Scientist: A proline stands out in one loop of our target, a bacterial stress-response A/B barrel domain-containing protein. The binder is an antibody Fv, numbered sequentially along each chain.

The target sequence: MIKHLVLFQFKEPKLKALDEAAAQLKALLGVVPSLRSMEVGVDFVKSERSMDLSLIATFDDEAGLEAYIHHPAHQEVATFIKAHALLSKACDYQF

The starting design: VH: EVQLVESGGGLVQPGGSLRLSCAASGFTLDNNWMSWVRQAPGKGPEWVANIIVKGDIAHYVDSVKGRFTISRDNAKNSLYLQMNSLRAEDTAVYYCARQDEDTFAFEYWGQGTLVTVSS VL: DIQMTQSPSSLSASVGDRVTVTCRASEFVYNYVNWYQQKPGKAPKVLIYAANNLQSGVPSRFSGSGSGTDFTLTISSLQPEDFATYYCQQNFGLPWTFGQGTKLEIK

Folding the sequences together gives this model.
């Protein structure tokens, strides 16, 4: 199985954008057929090394991850996040 | 044994309302994705709506958004479709179906209930 | 919406024949296509999921193939109980859409 982890840092003002991004990401479950699970969290520590938002998603294989990346519903969410994010970092691994 | 039994179909005038029911047995409805799929006479099936386990999230085909509401009552193990502002093009056999969360396929179907929207 | 176009719309065949039905998606759907059989007065029954996986309890004479936009259902040796209408359905993008059907008739 594949785990897809992404961390985001958002531009200010960000409270509404974080809530909306989290809602849009969670809504992908049951829409994208390759998406097995989706966990989304907003950071609460807010330290110098903290990011603002995380997702952890799972897929059966790399083909499933590719189908997710190219899915129109995911691309709409990615467009919203890109308009609000300063940066993102990802880690994709087998488990 | 999985069984799905639809009821509540009938003849209704355009602009009217109906509430369809689906009684489930052999499984618990709250742990499963459920859908309504309709089939107009002489046509292929059309997915109408579903409700999934997490957060009771529902999806609808665009032609019924704002008019139809899918819901479930876990205590009665029953699925519902509230249909308002009915149109002639809503005329179909309506099936209750259990949807597989991994394949999104409609694995189990009821026998359907006929809805006729006619003046 | 993703359009699913089936071909042929109807087909006559004899018991024992090899039969193929095709389905074309208007957009790339990877392997997210299911196949259903429907007999008159009955609800559809799923035969194949994810393009080529046989549903439990479905006879091995049924098989599916394809990916992307072009998909095929094959019946290797037609039996009397296989005369029905067959539908493909994509489950990649909402709304999940069915083809118009292929009616398989006895010759």
């Amino acid at each position: 199985m594949i785990k897809h982890l992404v961390l985001f840092q958002f531009k200010e003002p960000k409270l509404k954008a974080l809530d909306e991004a989290a809602a849009q990401l969670k809504a992908l479950l049951g829409v994208v057929p390759s998406l097995r699970s989706m966990e989304v969290g907003v950071d609460f520590v807010k330290s110098e090394r903290s990011m603002d938002l995380s997702l952890i998603a799972t897929f059966d294989d790399e083909a499933g991850l590719e189908a997710y990346i190219h899915h129109p519903a995911h691309q709409e969410v990615a467009t919203f996040i890109k308009a609000h994010a300063l940066l993102s970092k990802a880690c994709d691994y087998q488990f | 044994e999985v069984q799905l039994v639809e009821s509540g179909g009938g003849l209704v005038q355009p602009g009217g309302s109906l509430r369809l029911s689906c009684a489930a047995s052999g499984f618990t409805l709250d742990n499963n994705w459920m859908s309504w799929v309709r089939q107009a006479p002489g046509k292929g099936p059309e997915w109408v709506a579903n409700i999934i386990v997490k957060g009771d999230i529902a999806h609808y085909v665009d032609s019924v958004k704002g008019r139809f509401t899918i819901s479930r009552d876990n205590a009665k193990n029953s699925l519902y479709l509230q249909m308002n502002s009915l149109r002639a093009e809503d005329t179909a056999v309506y099936y209750c179906a259990r949807q597989d969360e991994d394949t999104f396929a409609f694995e189990y179907w009821g026998q359907g209930t006929l809805v006729t929207v006619s003046s | 919406d993703i359009q699913m176009t089936q071909s042929p719309s109807s087909l006559s065949a004899s018991v024992g024949d090899r039969v193929t039905v095709t389905c074309r998606a208007s957009e790339f759907v990877y392997n997210y296509v299911n196949w259903y059989q429907q007999k008159p007065g009955k609800a559809p029954k799923v035969l194949i999921y994810a393009a080529n996986n046989l549903q439990s309890g479905v006879p091995s004479r049924f098989s599916g193939s394809g990916s992307g936009t072009d998909f095929t259902l094959t019946i290797s040796s037609l039996q009397p109980e296989d005369f029905a209408t067959y539908y493909c359905q994509q489950n990649f993008g909402l709304p999940w859409t069915f083809g118009q059907g292929t009616k398989l008739e006895i010759k």

Colleague: That is target Pro33, in a loop running from Leu29 to Ser34. We'll call binder residues heavy or light; all others are the target's. Every structure and outcome here is a computer prediction, not a measurement.

Scientist: Light Tyr32, in CDR-L1, rests against Pro33 and Ser34. Does light Tyr32 to Asn outperform the starting design?

Colleague: No, it is predicted to underperform badly, with no reliable pose. An aromatic ring stacks well on proline, and small, polar Asn probably cannot replace that surface.

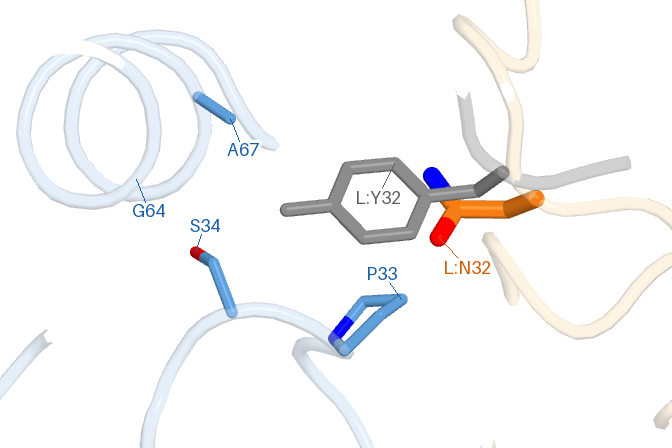
Light Tyr32 to Asn near target Pro33 and Ser34, with the old side chain gray, the new one orange and target residues blue. The close-ups each come from a single predicted structure, whose polar contacts are dashed; the text counts only contacts that most of the models share.

Scientist: Take heavy His59 to Ile, light Tyr32 to His and light Phe92 to Trp together. Heavy His59 touches Val31, while light Phe92, in CDR-L3, contacts Pro33, His71 and Pro72 and makes a backbone hydrogen bond with His71. Is binding diminished?

Colleague: Yes, predicted binding is greatly diminished, and the pose is uncertain. Losing the tyrosine may matter again, but three simultaneous mutations prevent assigning blame.

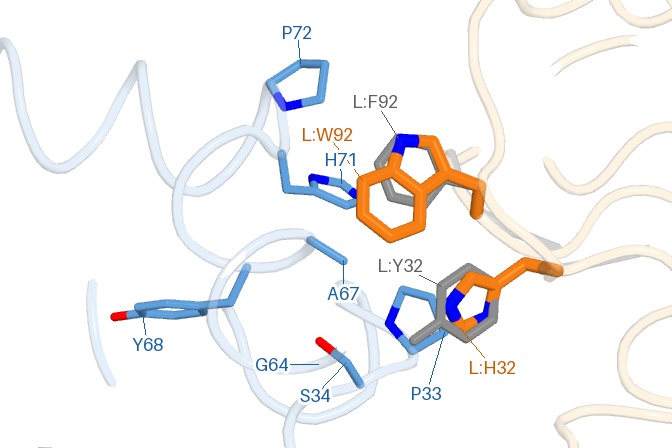
Light Phe92 to Trp and Tyr32 to His, overlaid on the earlier pose, near target Pro33, His71 and Pro72.

Scientist: Heavy Ile52 grazes Leu29 and Gly30, and heavy Phe104, in CDR-H3, covers Gly30 through Pro33. Is combining heavy Ile52 to Met, heavy Phe104 to Tyr and light Phe92 to Gln favourable?

Colleague: No, it is predicted to be very unfavourable, with no dependable placement. Both phenylalanine sites become more polar, which may suit this largely nonpolar surface poorly, though neither mutation is isolated.

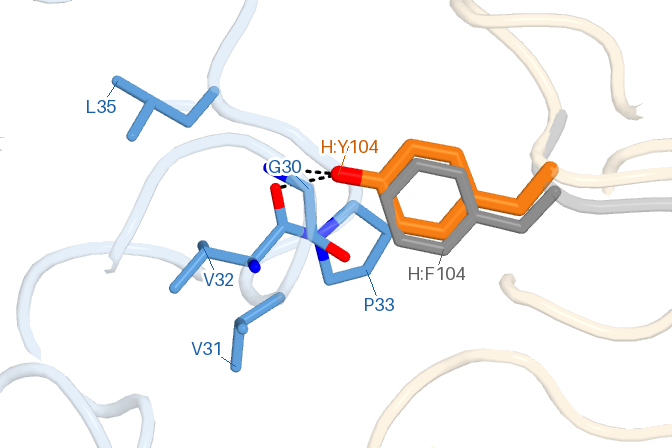
Heavy Phe104 to Tyr beside target Gly30, Val31, Val32 and Pro33.

Scientist: Heavy Trp33, in CDR-H1, lies against Gly30. True or false: heavy Trp33 to Phe changes binding very little.

Colleague: False; predicted binding deteriorates, and the pose becomes doubtful. Glycine leaves its backbone accessible, and the broad indole likely covers it better than a single ring.

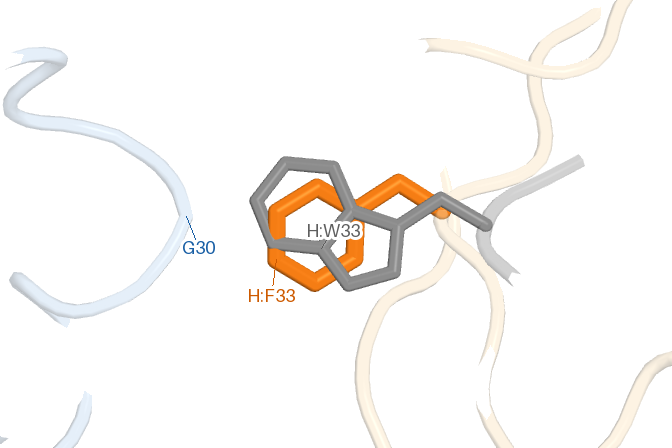
Heavy Trp33 to Phe beside target Gly30.

Scientist: Does heavy His59 to Val alone, at the CDR-H2 contact with Val31, bind more tightly?

Colleague: No; predicted binding is far weaker, without a trustworthy pose. The variant with Ile here also suffers, so histidine's flat shape or polarity may offer something branched hydrocarbons lack.

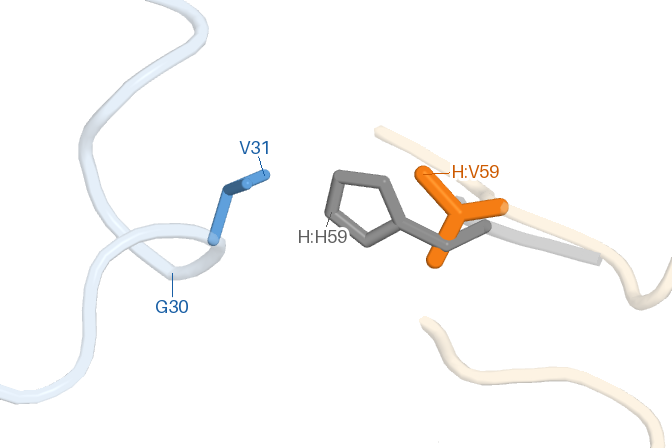
Heavy His59 to Val, overlaid on the earlier pose, near target Gly30 and Val31.

Scientist: Does light Phe92 to Trp by itself, against Pro33, His71 and Pro72, outperform the starting design?

Colleague: Yes, it is predicted to outperform, and becomes the current lead. Trp keeps those contacts and the hydrogen bond and adds Ala67, although light Tyr32 loses Ser34. The larger ring probably bridges loop and helix better. The earlier triple containing it therefore likely suffers from its other mutations.

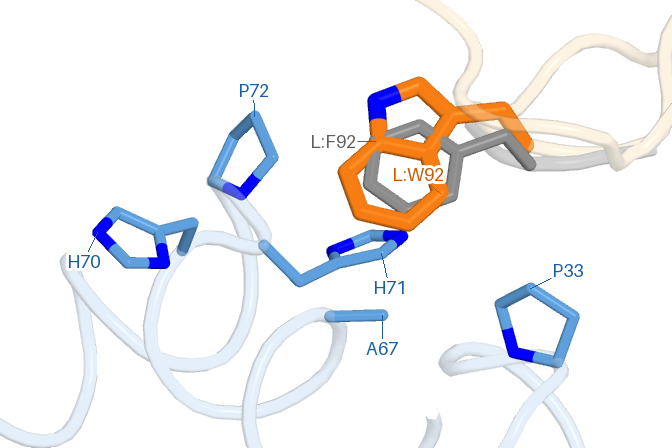
Light Phe92 to Trp among target Pro33, Ala67, His70, His71 and Pro72.

Scientist: Heavy Asp102 meets Arg36 through packing, a salt bridge and a backbone hydrogen bond, and light Tyr30 touches Ala67. Is binding diminished by heavy Asp102 to Gln with light Tyr30 to Gln?

Colleague: Yes, it is diminished in the prediction. Heavy Gln102 keeps only the packing, and light Gln30 merely brushes Ala63 and Ala67. Heavy Phe104 also loses Val31, and light Trp92 loses Pro33. Removing either the charge or the ring could be responsible.

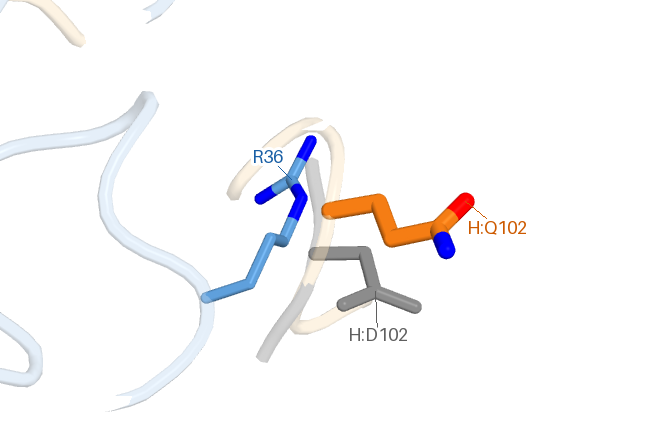
Heavy Asp102 to Gln beside target Arg36.

Scientist: Is heavy Asp102 to Glu, at that arginine, favourable together with light Gly93 to Ala, where glycine makes no lasting contact?

Colleague: Yes, the pair is predicted to be favourable and becomes the current lead. Heavy Glu102 keeps the packing and hydrogen bond without the salt bridge, so that bridge appears dispensable. Light Ala93 skims His71 and Pro72, and light Trp92 gains His70. Alanine may steady CDR-L3, but the credit cannot be divided.

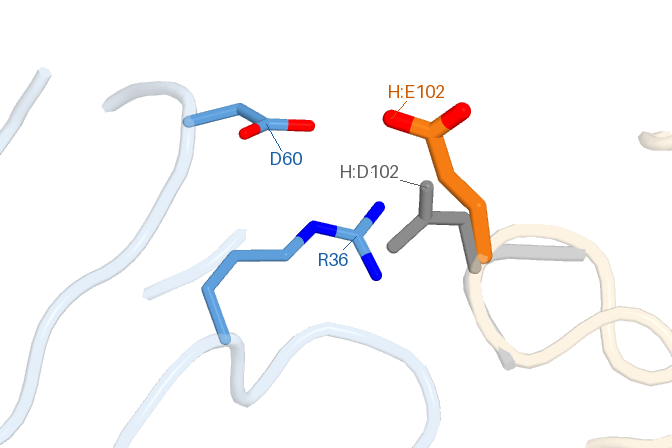
Heavy Asp102 to Glu near target Arg36 and Asp60.

Scientist: Heavy Lys54 and Gly55 have no stable target contact, and heavy Glu101 only grazes Arg36. True or false: heavy Lys54 to Ala, Gly55 to Thr and Glu101 to Gln together change binding very little.

Colleague: False; predicted binding improves, and the current lead takes all three. Their own contacts are unchanged and don't explain it. Nearby heavy Ile57 now packs against Ala27, perhaps because CDR-H2 settles differently.

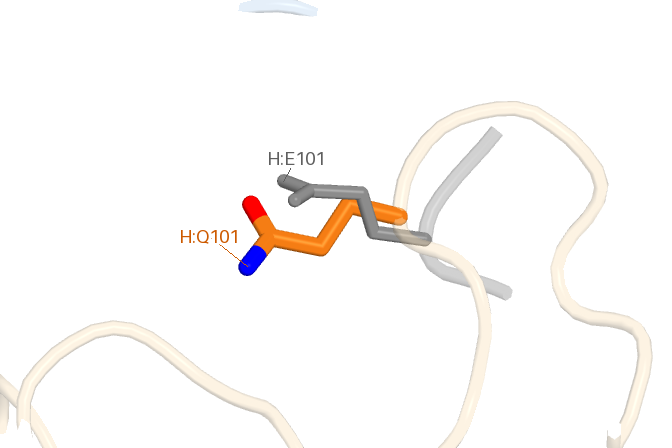
Heavy Glu101 to Gln, with no target residue near enough to be drawn.

Scientist: Heavy Asn50 also lacks a steady contact. Does heavy Asn50 to Tyr bind more tightly?

Colleague: No; binding is expected to be much weaker. Tyr forms a hydrogen bond to the Gly30 backbone, but heavy Ile57 loses Ala27. The bulky ring may disturb the surrounding fit, costing more than one bond repays.

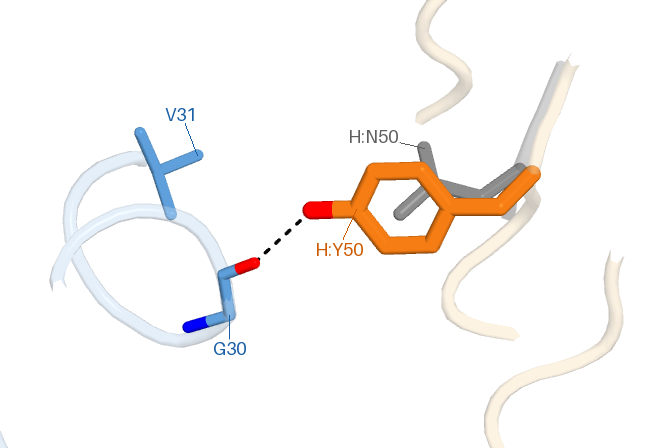
Heavy Asn50 to Tyr near target Gly30 and Val31.

Scientist: Light Trp96 only just reaches Gly30. Does light Trp96 to Thr outperform the current lead?

Colleague: No, it is predicted to underperform severely. Thr makes no steady contact, yet losing so faint a touch hardly explains the drop. This position typically lies where heavy and light chains meet, so the indole may support neighbouring loops.

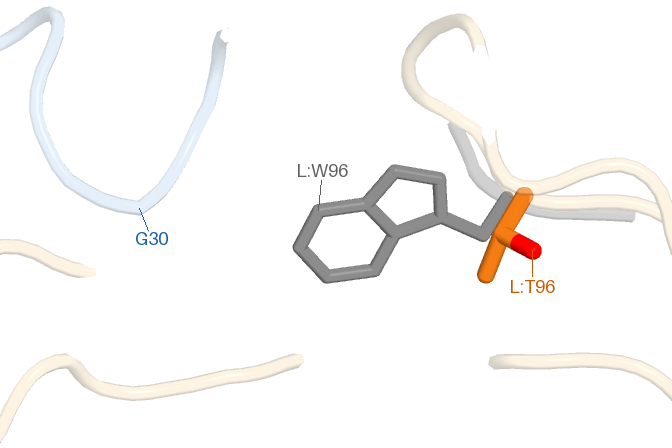
Light Trp96 to Thr near target Gly30.

Scientist: Heavy Ile57 touches Ala27, light Tyr32 touches Pro33, and light Trp92 spans Pro33, Ala67 and His70 through Pro72. Is binding diminished by heavy Ile57 to Leu, light Tyr32 to Phe and light Trp92 to Phe?

Colleague: Yes, modelled binding is diminished. Heavy Leu57 retains Ala27, and light Phe32 contacts Pro33, Ser34 and Ala67, but light Phe92 holds only His71, including the hydrogen bond, and Pro72. That smaller ring is the likeliest cause, given the earlier single mutation there.

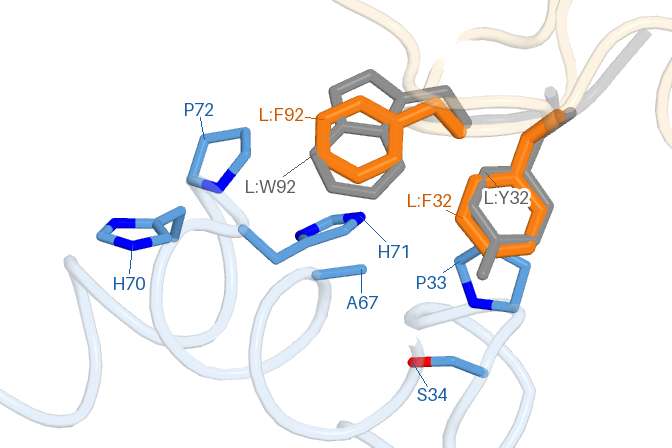
Light Trp92 to Phe and Tyr32 to Phe near target Pro33, Ala67, His71 and Pro72.

Scientist: Heavy Ile52 brushes Leu29 and Gly30, while heavy Gln99 has no persistent contact. Is heavy Ile52 to Val with Gln99 to Leu favourable?

Colleague: Yes, it is predicted to be favourable, and both join the current lead. Heavy Val52 keeps those faint contacts, and heavy Leu99 grazes Gly30. Elsewhere, heavy Trp33 gains Leu29, heavy Ile57 gains Lys26, and heavy Gln101 forms a backbone hydrogen bond with Arg36. Together the mutations may let the heavy chain sit closer.

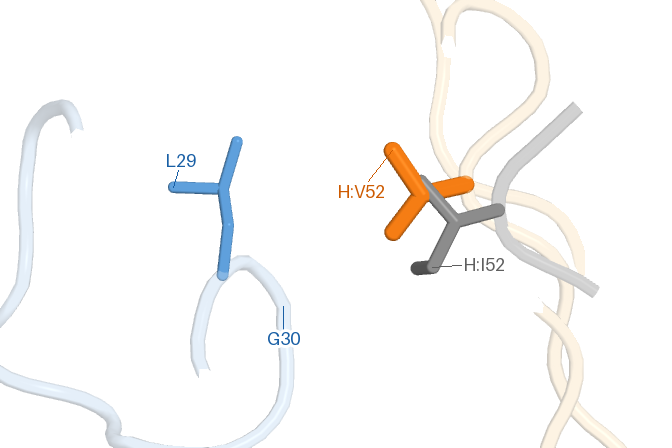
Heavy Ile52 to Val near target Leu29 and Gly30.

Scientist: Consider heavy Val52 to Asp, Ile57 to Tyr and Glu102 to Asp, at those contacts with Leu29 and Gly30, Lys26 and Ala27, and Arg36, respectively. True or false: binding changes very little.

Colleague: True, as predicted, so the current lead stays. Heavy Asp52 brushes only Leu29, heavy Tyr57 adds Ala23, and heavy Asp102 keeps the hydrogen bond. Each may be tolerated, or gains and losses may cancel.

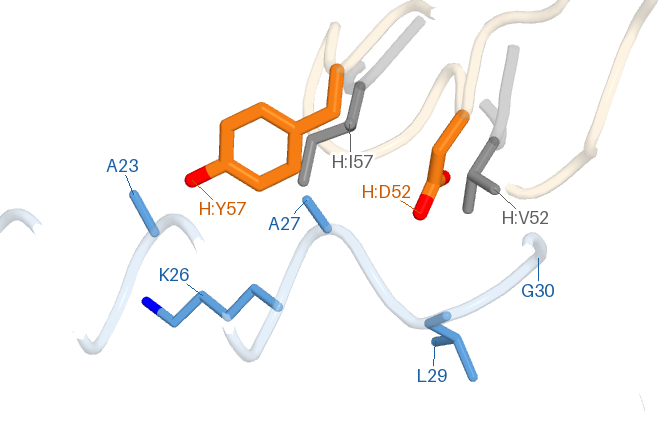
Heavy Ile57 to Tyr and Val52 to Asp near target Ala23, Lys26, Ala27 and Leu29.

Scientist: Heavy Ile57 leans on Lys26 and Ala27, heavy Leu99 skims Gly30, and heavy Gln101 bonds with Arg36. Does combining heavy Ile57 to Ser, Leu99 to His and Gln101 to Ser bind more tightly?

Colleague: No; computed binding is far weaker. Heavy Ser57 and His99 make no lasting contact, heavy Ser101 only grazes Arg36, and heavy His59 and Phe104 both lose Val31. Serine is probably too short to reach the helix, though any of the three could contribute.

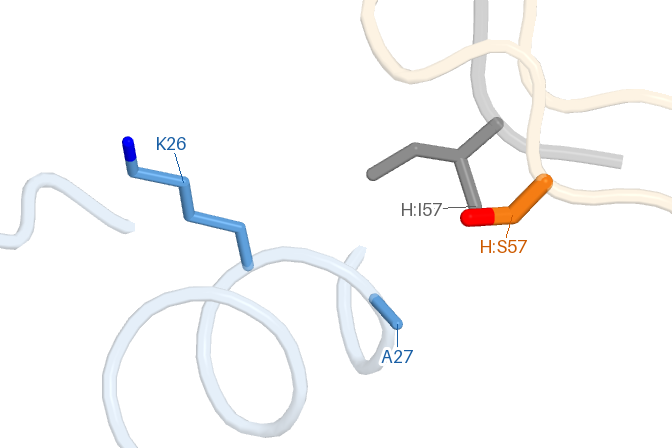
Heavy Ile57 to Ser near target Lys26 and Ala27.

Scientist: Heavy Val52 skims the loop, and light Tyr32 and Trp92 share Pro33, the latter extending to Pro72. Do heavy Val52 to Leu, light Tyr32 to Arg and light Trp92 to Ser outperform the current lead?

Colleague: No, the variant is predicted to underperform heavily, with no credible pose. Removing both rings from around Pro33 is a plausible cause, although heavy Leu52 may contribute.

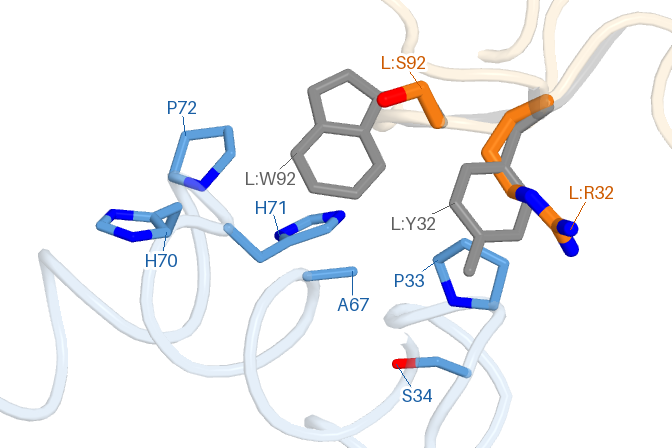
Light Trp92 to Ser and Tyr32 to Arg, overlaid on the earlier pose, near target Pro33, His71 and Pro72.

Scientist: Which design is best overall?

Colleague: The current lead, carrying heavy Val52, Ala54, Thr55, Leu99, Gln101 and Glu102, plus light Trp92 and Ala93. It is predicted to bind far better than the start, with a confidently modelled interface.

Its sequence: VH: EVQLVESGGGLVQPGGSLRLSCAASGFTLDNNWMSWVRQAPGKGPEWVANIVVATDIAHYVDSVKGRFTISRDNAKNSLYLQMNSLRAEDTAVYYCARLDQETFAFEYWGQGTLVTVSS VL: DIQMTQSPSSLSASVGDRVTVTCRASEFVYNYVNWYQQKPGKAPKVLIYAANNLQSGVPSRFSGSGSGTDFTLTISSLQPEDFATYYCQQNWALPWTFGQGTKLEIK

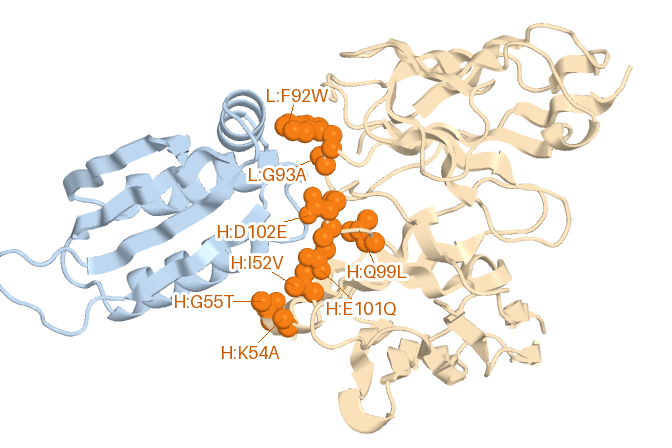
The whole final complex, target pale blue and binder pale orange, with side chains that differ from the start as orange spheres.

Scientist: What does this target want from a binder?

Colleague: The predictions favour aromatic cover over the Leu29 to Pro33 stretch: heavy Trp33 and light Trp96 at Gly30, heavy Phe104 along the loop, and light Tyr32 on Pro33. Heavy His59 and light Leu94 flank Val31. Light position 92 prefers Trp, bridging Pro33 to Ala67 and His70 through Pro72.

At the edges, they favour a sizeable hydrophobic or aromatic residue at heavy 57, against Lys26 and Ala27, and backbone hydrogen bonds with Arg36 at heavy 101 and 102, with either acid apparently acceptable at 102. They disfavour shrinking the central rings or swapping them for polar side chains, branched hydrocarbons at heavy 59, and a bulky ring at heavy 50. Preferences seen only in combined mutations remain the least certain.